The target is a protein from Basidiomycota that contains a 4'-phosphopantetheinyl transferase domain.

Target sequence: MLVGVGVDLVHLARVRSLCSRRTPLKLASRILSTQELDHYTHTAHTLDQQHHYLALRWAAKEAAYKALYPHCKPTWKDLAVSKPARSPKPALAWATDSSFVDPHLAHLAMHLSISHDNDHLVAFVVVEQRQP

Starting design, a 93-residue minibinder: SKEELKKDVLEEGDEQGKDFSKDTQNFIRRFLKKVVEGDLSKFDLMFARNLVRMVAREARKNPEKTEEDIKKQILKEFLDYLGLDEKDKKLFQ

Modelled complex:
């Protein structure tokens, strides 16, 4: 059963501008779950990598919120984007250390698609409920 | 759109404030109203909405956290996010 869909568009120039007055790490600490922040510090070494990492997760998480609202209202730290070893694309999931996830939402499947062109990134999220 | 986001931000204030004292409800409304009325970006609006949501959730989970702690946290974290300091907190009160 389809629960919802969400889309969010991010212009990378705005992420760069936001980071110009403060370190990307401060912004990362607000957007990223614990496991993502750890991964970020070990993998995003250049400013371009950091900005892209943050923009992707920000867009994905806002799209996810739109797809889940009002059924579920996660914070950004309740969600995580990872790249599974056997997958060619990133995947959206509940953060492993989130204690705020409603048990009834355990049956939700979240599907993420990312596209970017020039300096724009779009995240598209589809949420469906599977039978338990 | 940015206008739809502004409406969503204000609605978040009403939603998250309803479990607190009238004083704290009014604080959250004024804070988000100042955010929406400011010349702030879409990212800043989304950040403020998420900040209020997160702080309210933590407060509901942790009875040791006072409503004064909630108000201080919202102001401190948003000012830090914008790169502003304590002198500028009047902008959002």
């Amino acid at each position: 059963m389809l629960v919802g869909v969400g889309v969010d568009l991010v212009h990378l120039a705005r992420v760069r501008s936001l980071c110009s007055r403060r370190t990307p790490l401060k912004l990362a600490s607000r957007i990223l779950s614990t496991q993502e922040l750890d991964h970020y510090t070990h993998t995003a070494h250049t400013l371009d990598q950091q900005h892209h990492y943050l923009a992707l997760r920000w867009a994905a998480k806002e799209a996810a919120y739109k797809a889940l609202y009002p059924h579920c209202k996660p914070t950004w730290k309740d969600l995580a984007v990872s790249k599974p070893a056997r997958s060619p694309k990133p995947a959206l999931a509940w953060a492993t250390d989130s204690s705020f996830v409603d048990p009834h939402l355990a049956h939700l499947a979240m599907h993420l698609s990312i596209s970017h062109d020039n300096d724009h990134l779009v995240a598209f999220v589809v949420v469906e409920q599977r039978q338990p | 759109s940015k206008e739809e986001l502004k409406k969503d931000v204000l609605e978040e204030g009403d939603e998250q404030g309803k479990d607190f004292s009238k004083d704290t409800q009014n604080f959250i409304r004024r804070f988000l109203k100042k955010v929406v009325e400011g010349d702030l970006s879409k990212f800043d609006l989304m950040f403020a909405r998420n900040l209020v949501r997160m702080v309210a959730r933590e407060a509901r989970k942790n009875p040791e956290k006072t409503e004064e702690d909630i108000k201080k946290q919202i102001l401190k974290e948003f000012l830090d996010y914008l790169g502003l300091d304590e002198k500028d907190k009047k902008l959002f009160q």

The site on the target combines a strand (D8 to H11), helical residues such as R14, L27, R30, W58, Y65 and W76, and loop residues such as R22, K73, T75 and F100. All structures and binding effects described here are computed, not measured. Each candidate carries mutations in the binder and is compared with its parent, the best design up to that point.

## Candidate 1: N50W

Binder N50, in helix 3, rests against target W76. Consider N50W, which is predicted to worsen binding greatly. The model cannot place this candidate reliably, perhaps because an indole is too bulky for the space asparagine occupies.

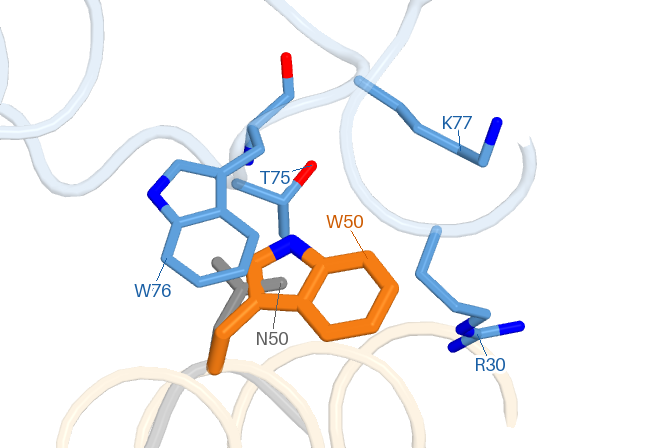
N50W overlaid on the parent's pose near target R30, T75, W76 and K77, with the old side chain gray, the new one orange and target residues blue. Dashes in these pictures mark polar contacts in a single prediction; some don't hold up in repeat predictions, and the text doesn't count them.

## Candidate 2: N50D and R57L

Besides N50, helix 3 carries R57, which forms a salt bridge with target D78 and lies against F100. N50D with R57L leaves the predicted hold on the target much looser. No dependable pose emerges. Aspartate lacks the amide's hydrogen-bond donor and leucine cannot pair with an acid, so either could be responsible.

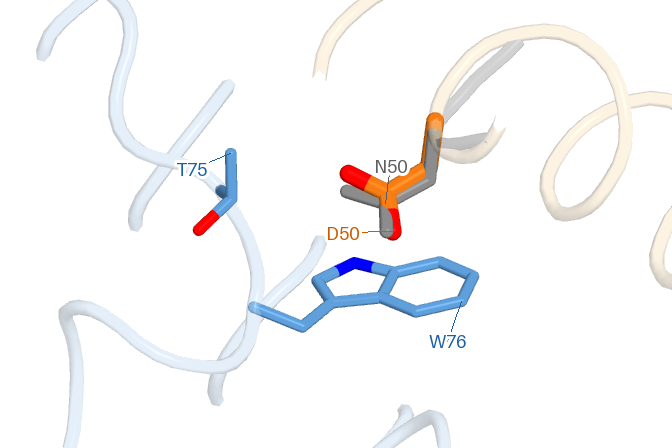
N50D overlaid on the parent's pose beside target T75 and W76.

## Candidate 3: R57W

Here the arginine facing target D78 and F100 changes alone. R57W renders the binder less potent in the prediction, and its placement is uncertain. An aromatic ring apparently cannot substitute for the charge pairing with D78.

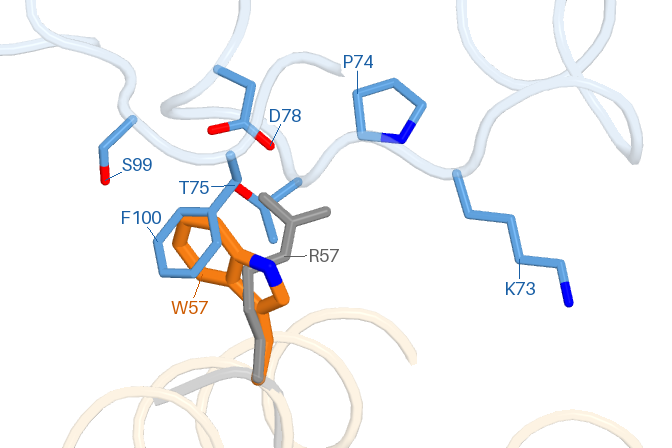
R57W overlaid on the parent's pose near target T75, D78, S99 and F100.

## Candidate 4: E15Q and E77Q

Binder E15, in helix 1, pairs with target K73, and E77, in helix 4, with target R30. If E15Q and E77Q are tested together, they should come out far behind the parent. The complex is not confidently modelled. Since both amides preserve size, lost charge is the likely cause, though their shares cannot be separated.

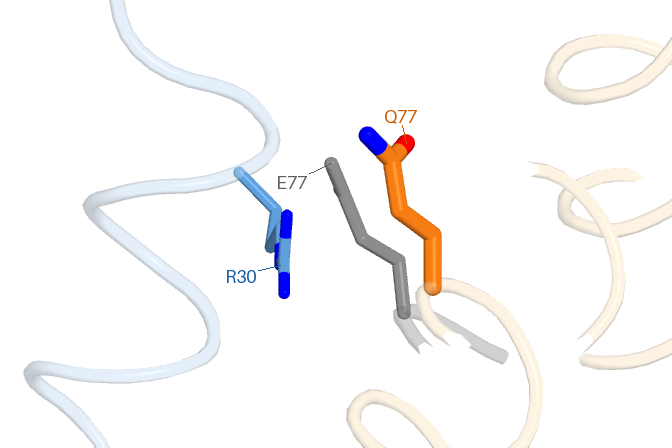
E77Q beside target R30.

## Candidate 5: E12Q

Binder E12, in helix 1, only grazes target Y65. E12Q is expected to leave the complex about as strong as before. Q12 gains a hydrogen bond to Y65 while binder R53 loses its own, and the exchange may roughly cancel. The starting design remains the parent.

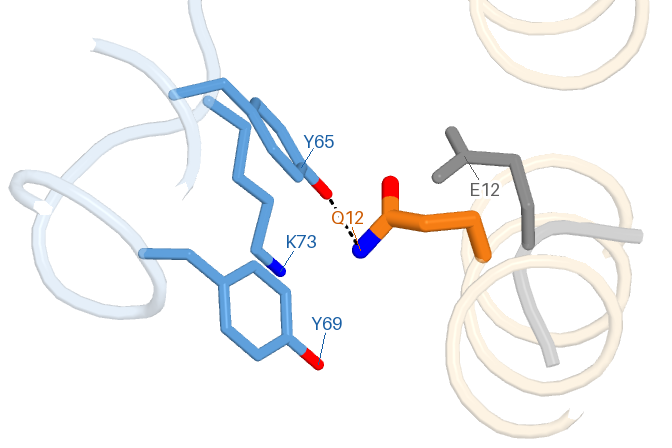
E12Q with target Y65, Y69 and K73.

## Candidate 6: F47W

Binder F47, in helix 3, lies against target R30 and W76. F47W is predicted to be about neutral for binding. The larger ring also reaches target L27, I31 and W58, but binder M46 leaves W76 and binder Y81 loses its backbone hydrogen bond to target R22. These losses may offset the gain, and the mutation is not kept.

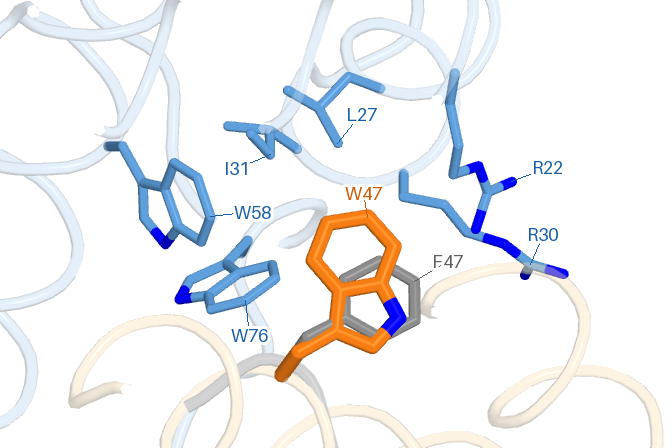
F47W among target L27, R30, I31, W58 and W76.

## Candidate 7: E15D and M54Q

Binder E15 pairs with target K73, while M54, in helix 3, leans on target R30. Consider E15D with M54Q, which is predicted to improve binding greatly. D15 keeps the salt bridge, and Q54 hydrogen-bonds to both the backbone and side chain of R30 while contacting target T75 and K77. In helix 1, binder D8 engages target Y65 and binder E11 pairs with K73, although binder K42 loses its bridge to target D8. An amide plausibly suits this polar patch better than methionine, but neither mutation can be credited alone. This candidate becomes the parent.

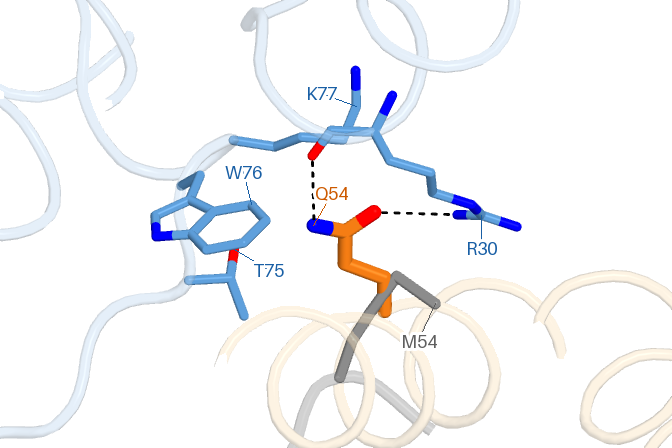
M54Q with target R30, T75, W76 and K77.

## Candidate 8: Y81Q

Binder Y81, in helix 4, covers target L18 and L27 and makes a backbone hydrogen bond to R22. Y81Q leaves the modelled grip much looser, without a trustworthy pose. Glutamine is probably a poor replacement for a ring lying against leucines.

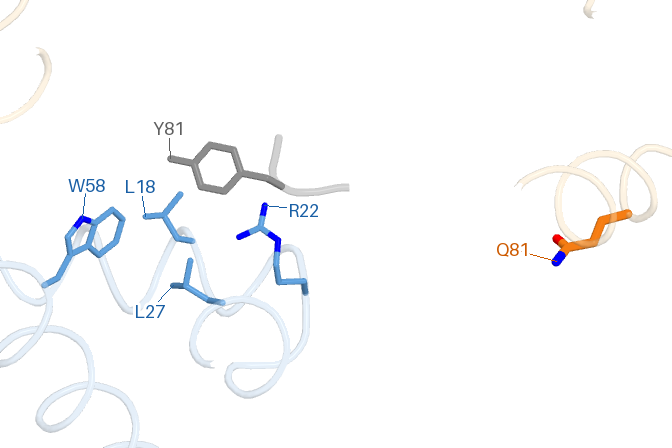
Y81Q overlaid on the parent's pose near target L18, R22, L27 and W58.

## Candidate 9: V55E and Y81E

Binder V55, in helix 3, brushes target R30, and Y81 sits on the target's leucines. Together, V55E and Y81E render the binder less potent in the model. E55 finds no lasting partner, whereas E81 pairs with target R22 and R30. Binder F43 shifts from target V10 and R14 toward L18 and L27. The new salt bridges seem insufficient to repay the disturbed packing.

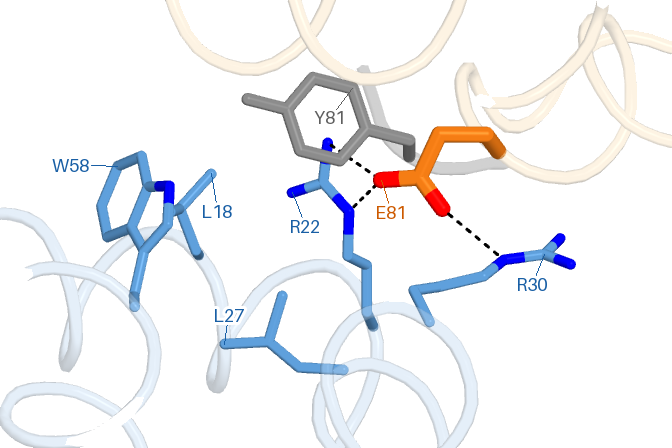
Y81E with target L18, R22, L27 and R30.

## Candidate 10: E11Y and R57A

Binder E11 pairs with target K73, and R57 with target D78. If E11Y and R57A are tested together, they should fall behind the parent. Y11 settles against target Y69, A57 hardly reaches T75, and binder D8 lets go of target Y65. The added ring contact probably cannot make up for the missing salt bridges.

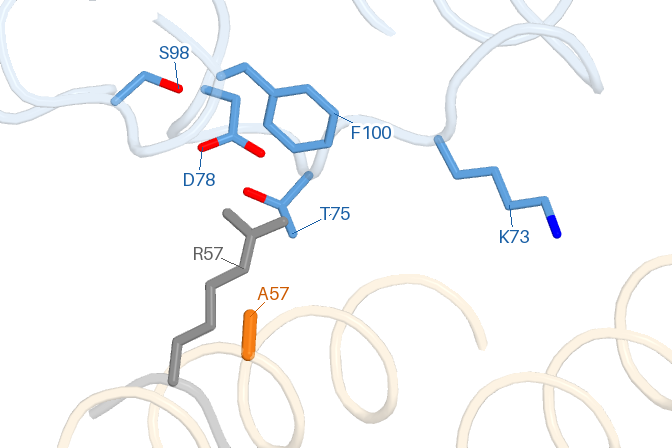
R57A near target K73, T75, D78 and F100.

## Candidate 11: F47W

In the current parent, binder F47 contacts target L27, R30 and W76. F47W is expected to strengthen this complex, and it is carried forward. The indole again extends to target I31 and W58, plausibly filling the hydrophobic patch more fully. Binder Y81 leaves target L27 but gains a backbone hydrogen bond to R21. The same mutation was neutral in the starting design, so its value appears to depend on context.

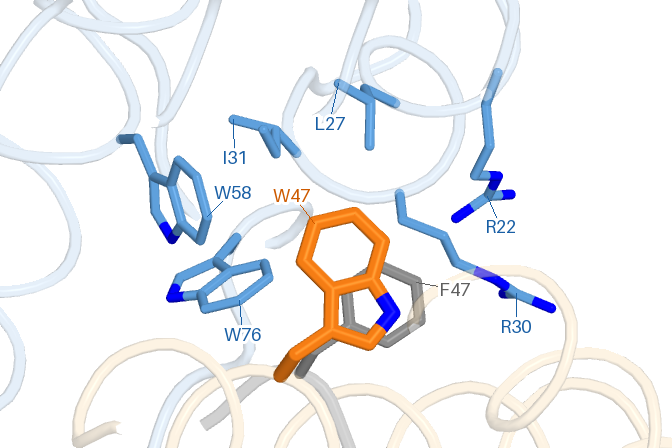
F47W surrounded by target L27, R30, I31, W58 and W76.

## Candidate 12: E11P and K61L

Binder E11 hydrogen-bonds to target Y69 and pairs with K73, while K61, in helix 3, skims target S99. E11P with K61L is predicted to be unfavorable for binding. P11 merely rests on Y69, and L61 has no stable contact. Proline gives up the polar interactions and may strain helix 1, though K61L could also contribute.

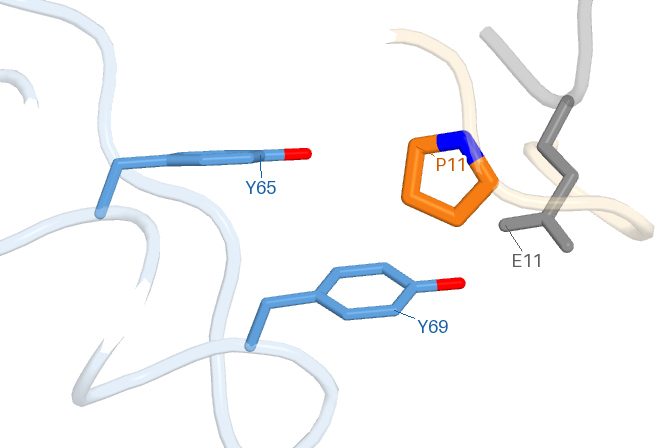
E11P near target Y65 and Y69, with the parent overlaid on the new pose.

## Candidate 13: L51K

Binder L51, in helix 3, has only marginal contact with target R30. Consider L51K, which is predicted to worsen binding sharply. No reliable pose is found, and so slight a contact does not explain why. Repulsion from R30 or disruption of the binder's own packing are possibilities.

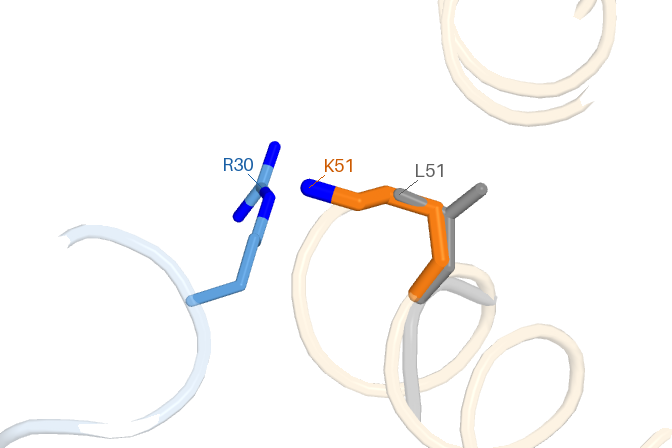
L51K overlaid on the parent's pose beside target R30.

## Candidate 14: Q54M and Y81F

Binder Q54 hydrogen-bonds to target R30, while Y81 contacts target L18 and makes a backbone hydrogen bond to R21. Q54M with Y81F leaves the computed hold far looser. M54 retains only target T75, F81 scarcely meets R22, and binder D8 and E11 also lose contacts. Both mutations remove hydrogen-bonding groups, and either loss may matter.

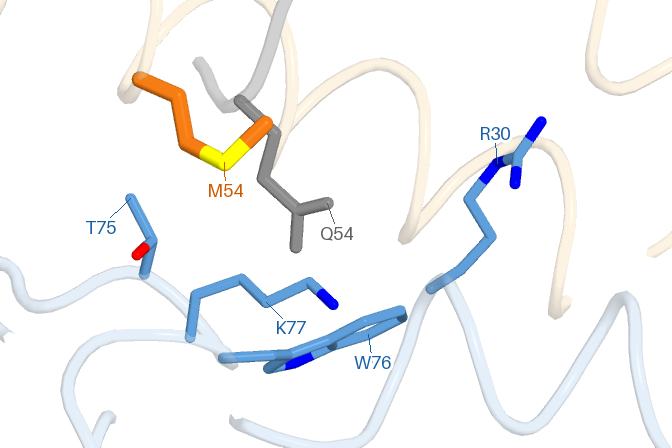
Q54M with target R30, T75, W76 and K77.

## Candidate 15: R57A and Q73H

Binder R57 engages target D78 and F100, whereas binder Q73, in helix 4, is at the fringe of target R30. R57A with Q73H renders the binder much less potent in the prediction. Neither new residue keeps a persistent contact. Losing the D78 bridge fits the earlier results at position 57, but the histidine may add to the cost.

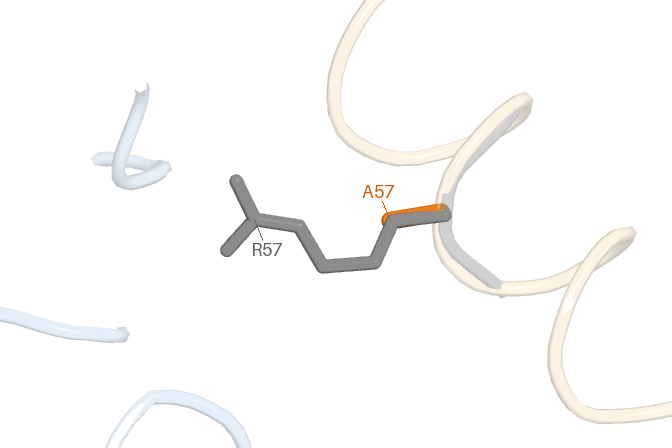
R57A with the parent overlaid on the new pose, where no target residue is close enough to be drawn.

## Candidate 16: E58D

Binder E58, in helix 3, forms a salt bridge with target R30. If E58D is tested, it should come out far behind the parent. D58 makes no consistent contact, and binder Q54 slips off target K77. With the charge unchanged, the likely problem is that aspartate falls short of R30.

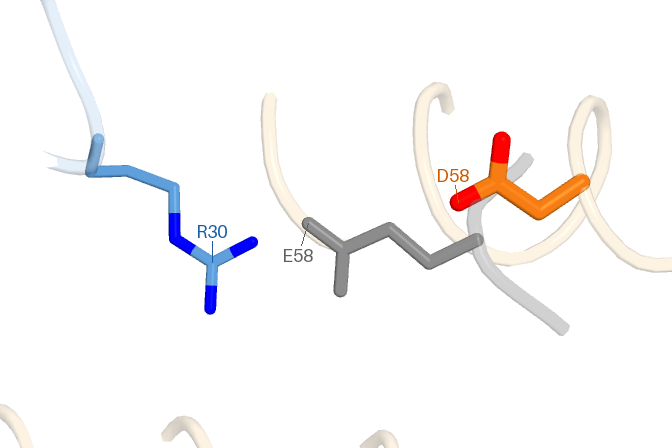
E58D beside target R30.

## Candidate 17: Q54D

Binder Q54 bonds to the backbone and side chain of target R30 and touches T75 and K77. Q54D is expected to weaken the complex greatly. D54 forms a salt bridge with R30 but gives up the other interactions, and binder N50 loses a hydrogen bond to the backbone of target W76. Glutamine's reach and ability to donate a hydrogen bond appear to matter more here than charge.

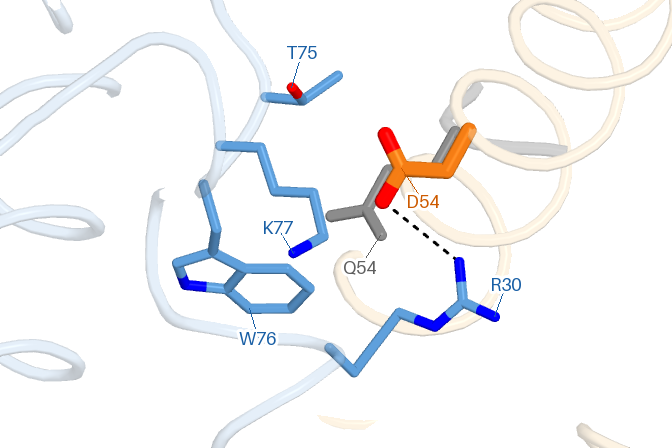
Q54D with target R30, T75, W76 and K77.

## Candidate 18: F43Y and R53K

In helix 3, binder F43 contacts target V10, R14 and W58. Binder R53 touches target T75 and bonds to the backbone of K73, close to that lysine's positive charge. F43Y with R53K is predicted to be favorable for binding, and both mutations are retained. Y43 stays on R14 and W58 and adds a hydrogen bond to the backbone of target L9. K53 keeps the backbone bond and the T75 contact without the close approach of like charges. Either change could account for the gain.

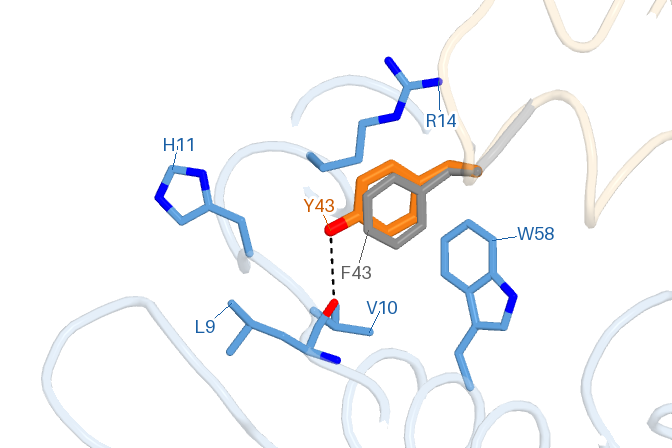
F43Y with target L9, V10, R14 and W58.

## Candidate 19: N50S and R57Y

Binder N50 rests on target W76 and bonds to its backbone, while R57 pairs with target D78. Consider N50S with R57Y, which is predicted to worsen binding greatly. The pose is again uncertain. Serine may be too short to reach W76, and tyrosine cannot form the salt bridge, but their effects are not separated.

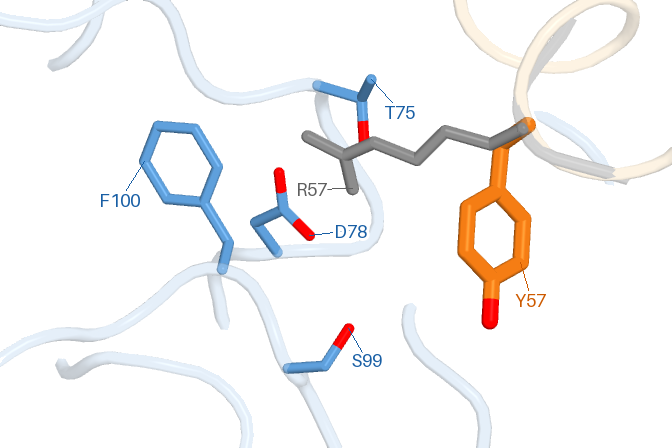
R57Y overlaid on the parent's pose near target T75, D78, S99 and F100.

## The resulting design

The best design is candidate 18, which carries E15D, F43Y, F47W, R53K and M54Q. It is predicted to bind far better than the starting design, with a confidently modelled interface.

Final sequence: SKEELKKDVLEEGDDQGKDFSKDTQNFIRRFLKKVVEGDLSKYDLMWARNLVKQVAREARKNPEKTEEDIKKQILKEFLDYLGLDEKDKKLFQ

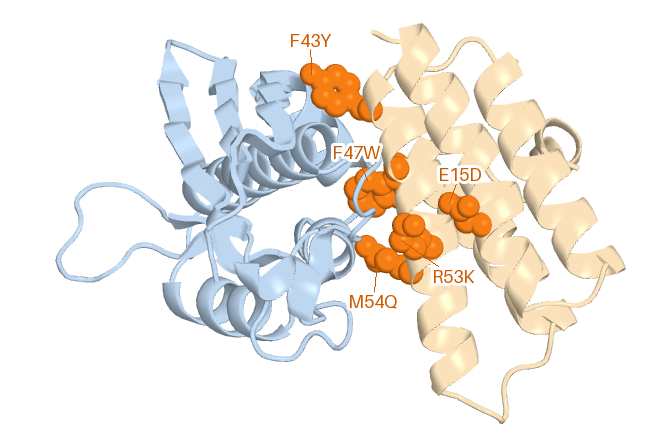
The whole final complex, with the target pale blue, the binder pale orange and the side chains that differ from the start as orange spheres.

The predictions favor an aromatic center on the binder's helix 3, bordered by polar side chains of suitable length. Tryptophan at 47 covers target L27, I31, W58 and W76, and tyrosine at 43 adds a bond to the target's strand. Asparagine at 50 suits target W76, while Y81, on helix 4, covers target L18. Target R30 is best met by glutamine at binder position 54 and glutamates at 58 and 77. Acids at binder positions 11 and 15 complement target K73, lysine at 53 reaches that residue's backbone, and arginine at 57 pairs with target D78.

The predictions argue against bulk at binder position 50, lysine at 51, aspartate at 54 or 58, and neutralizing the acids at 15 and 77 together. Every candidate that replaces N50, R57 or Y81 is predicted to bind less well, although most carry a second mutation. On this target, the model gives little reward for a new contact that comes at the expense of established ones.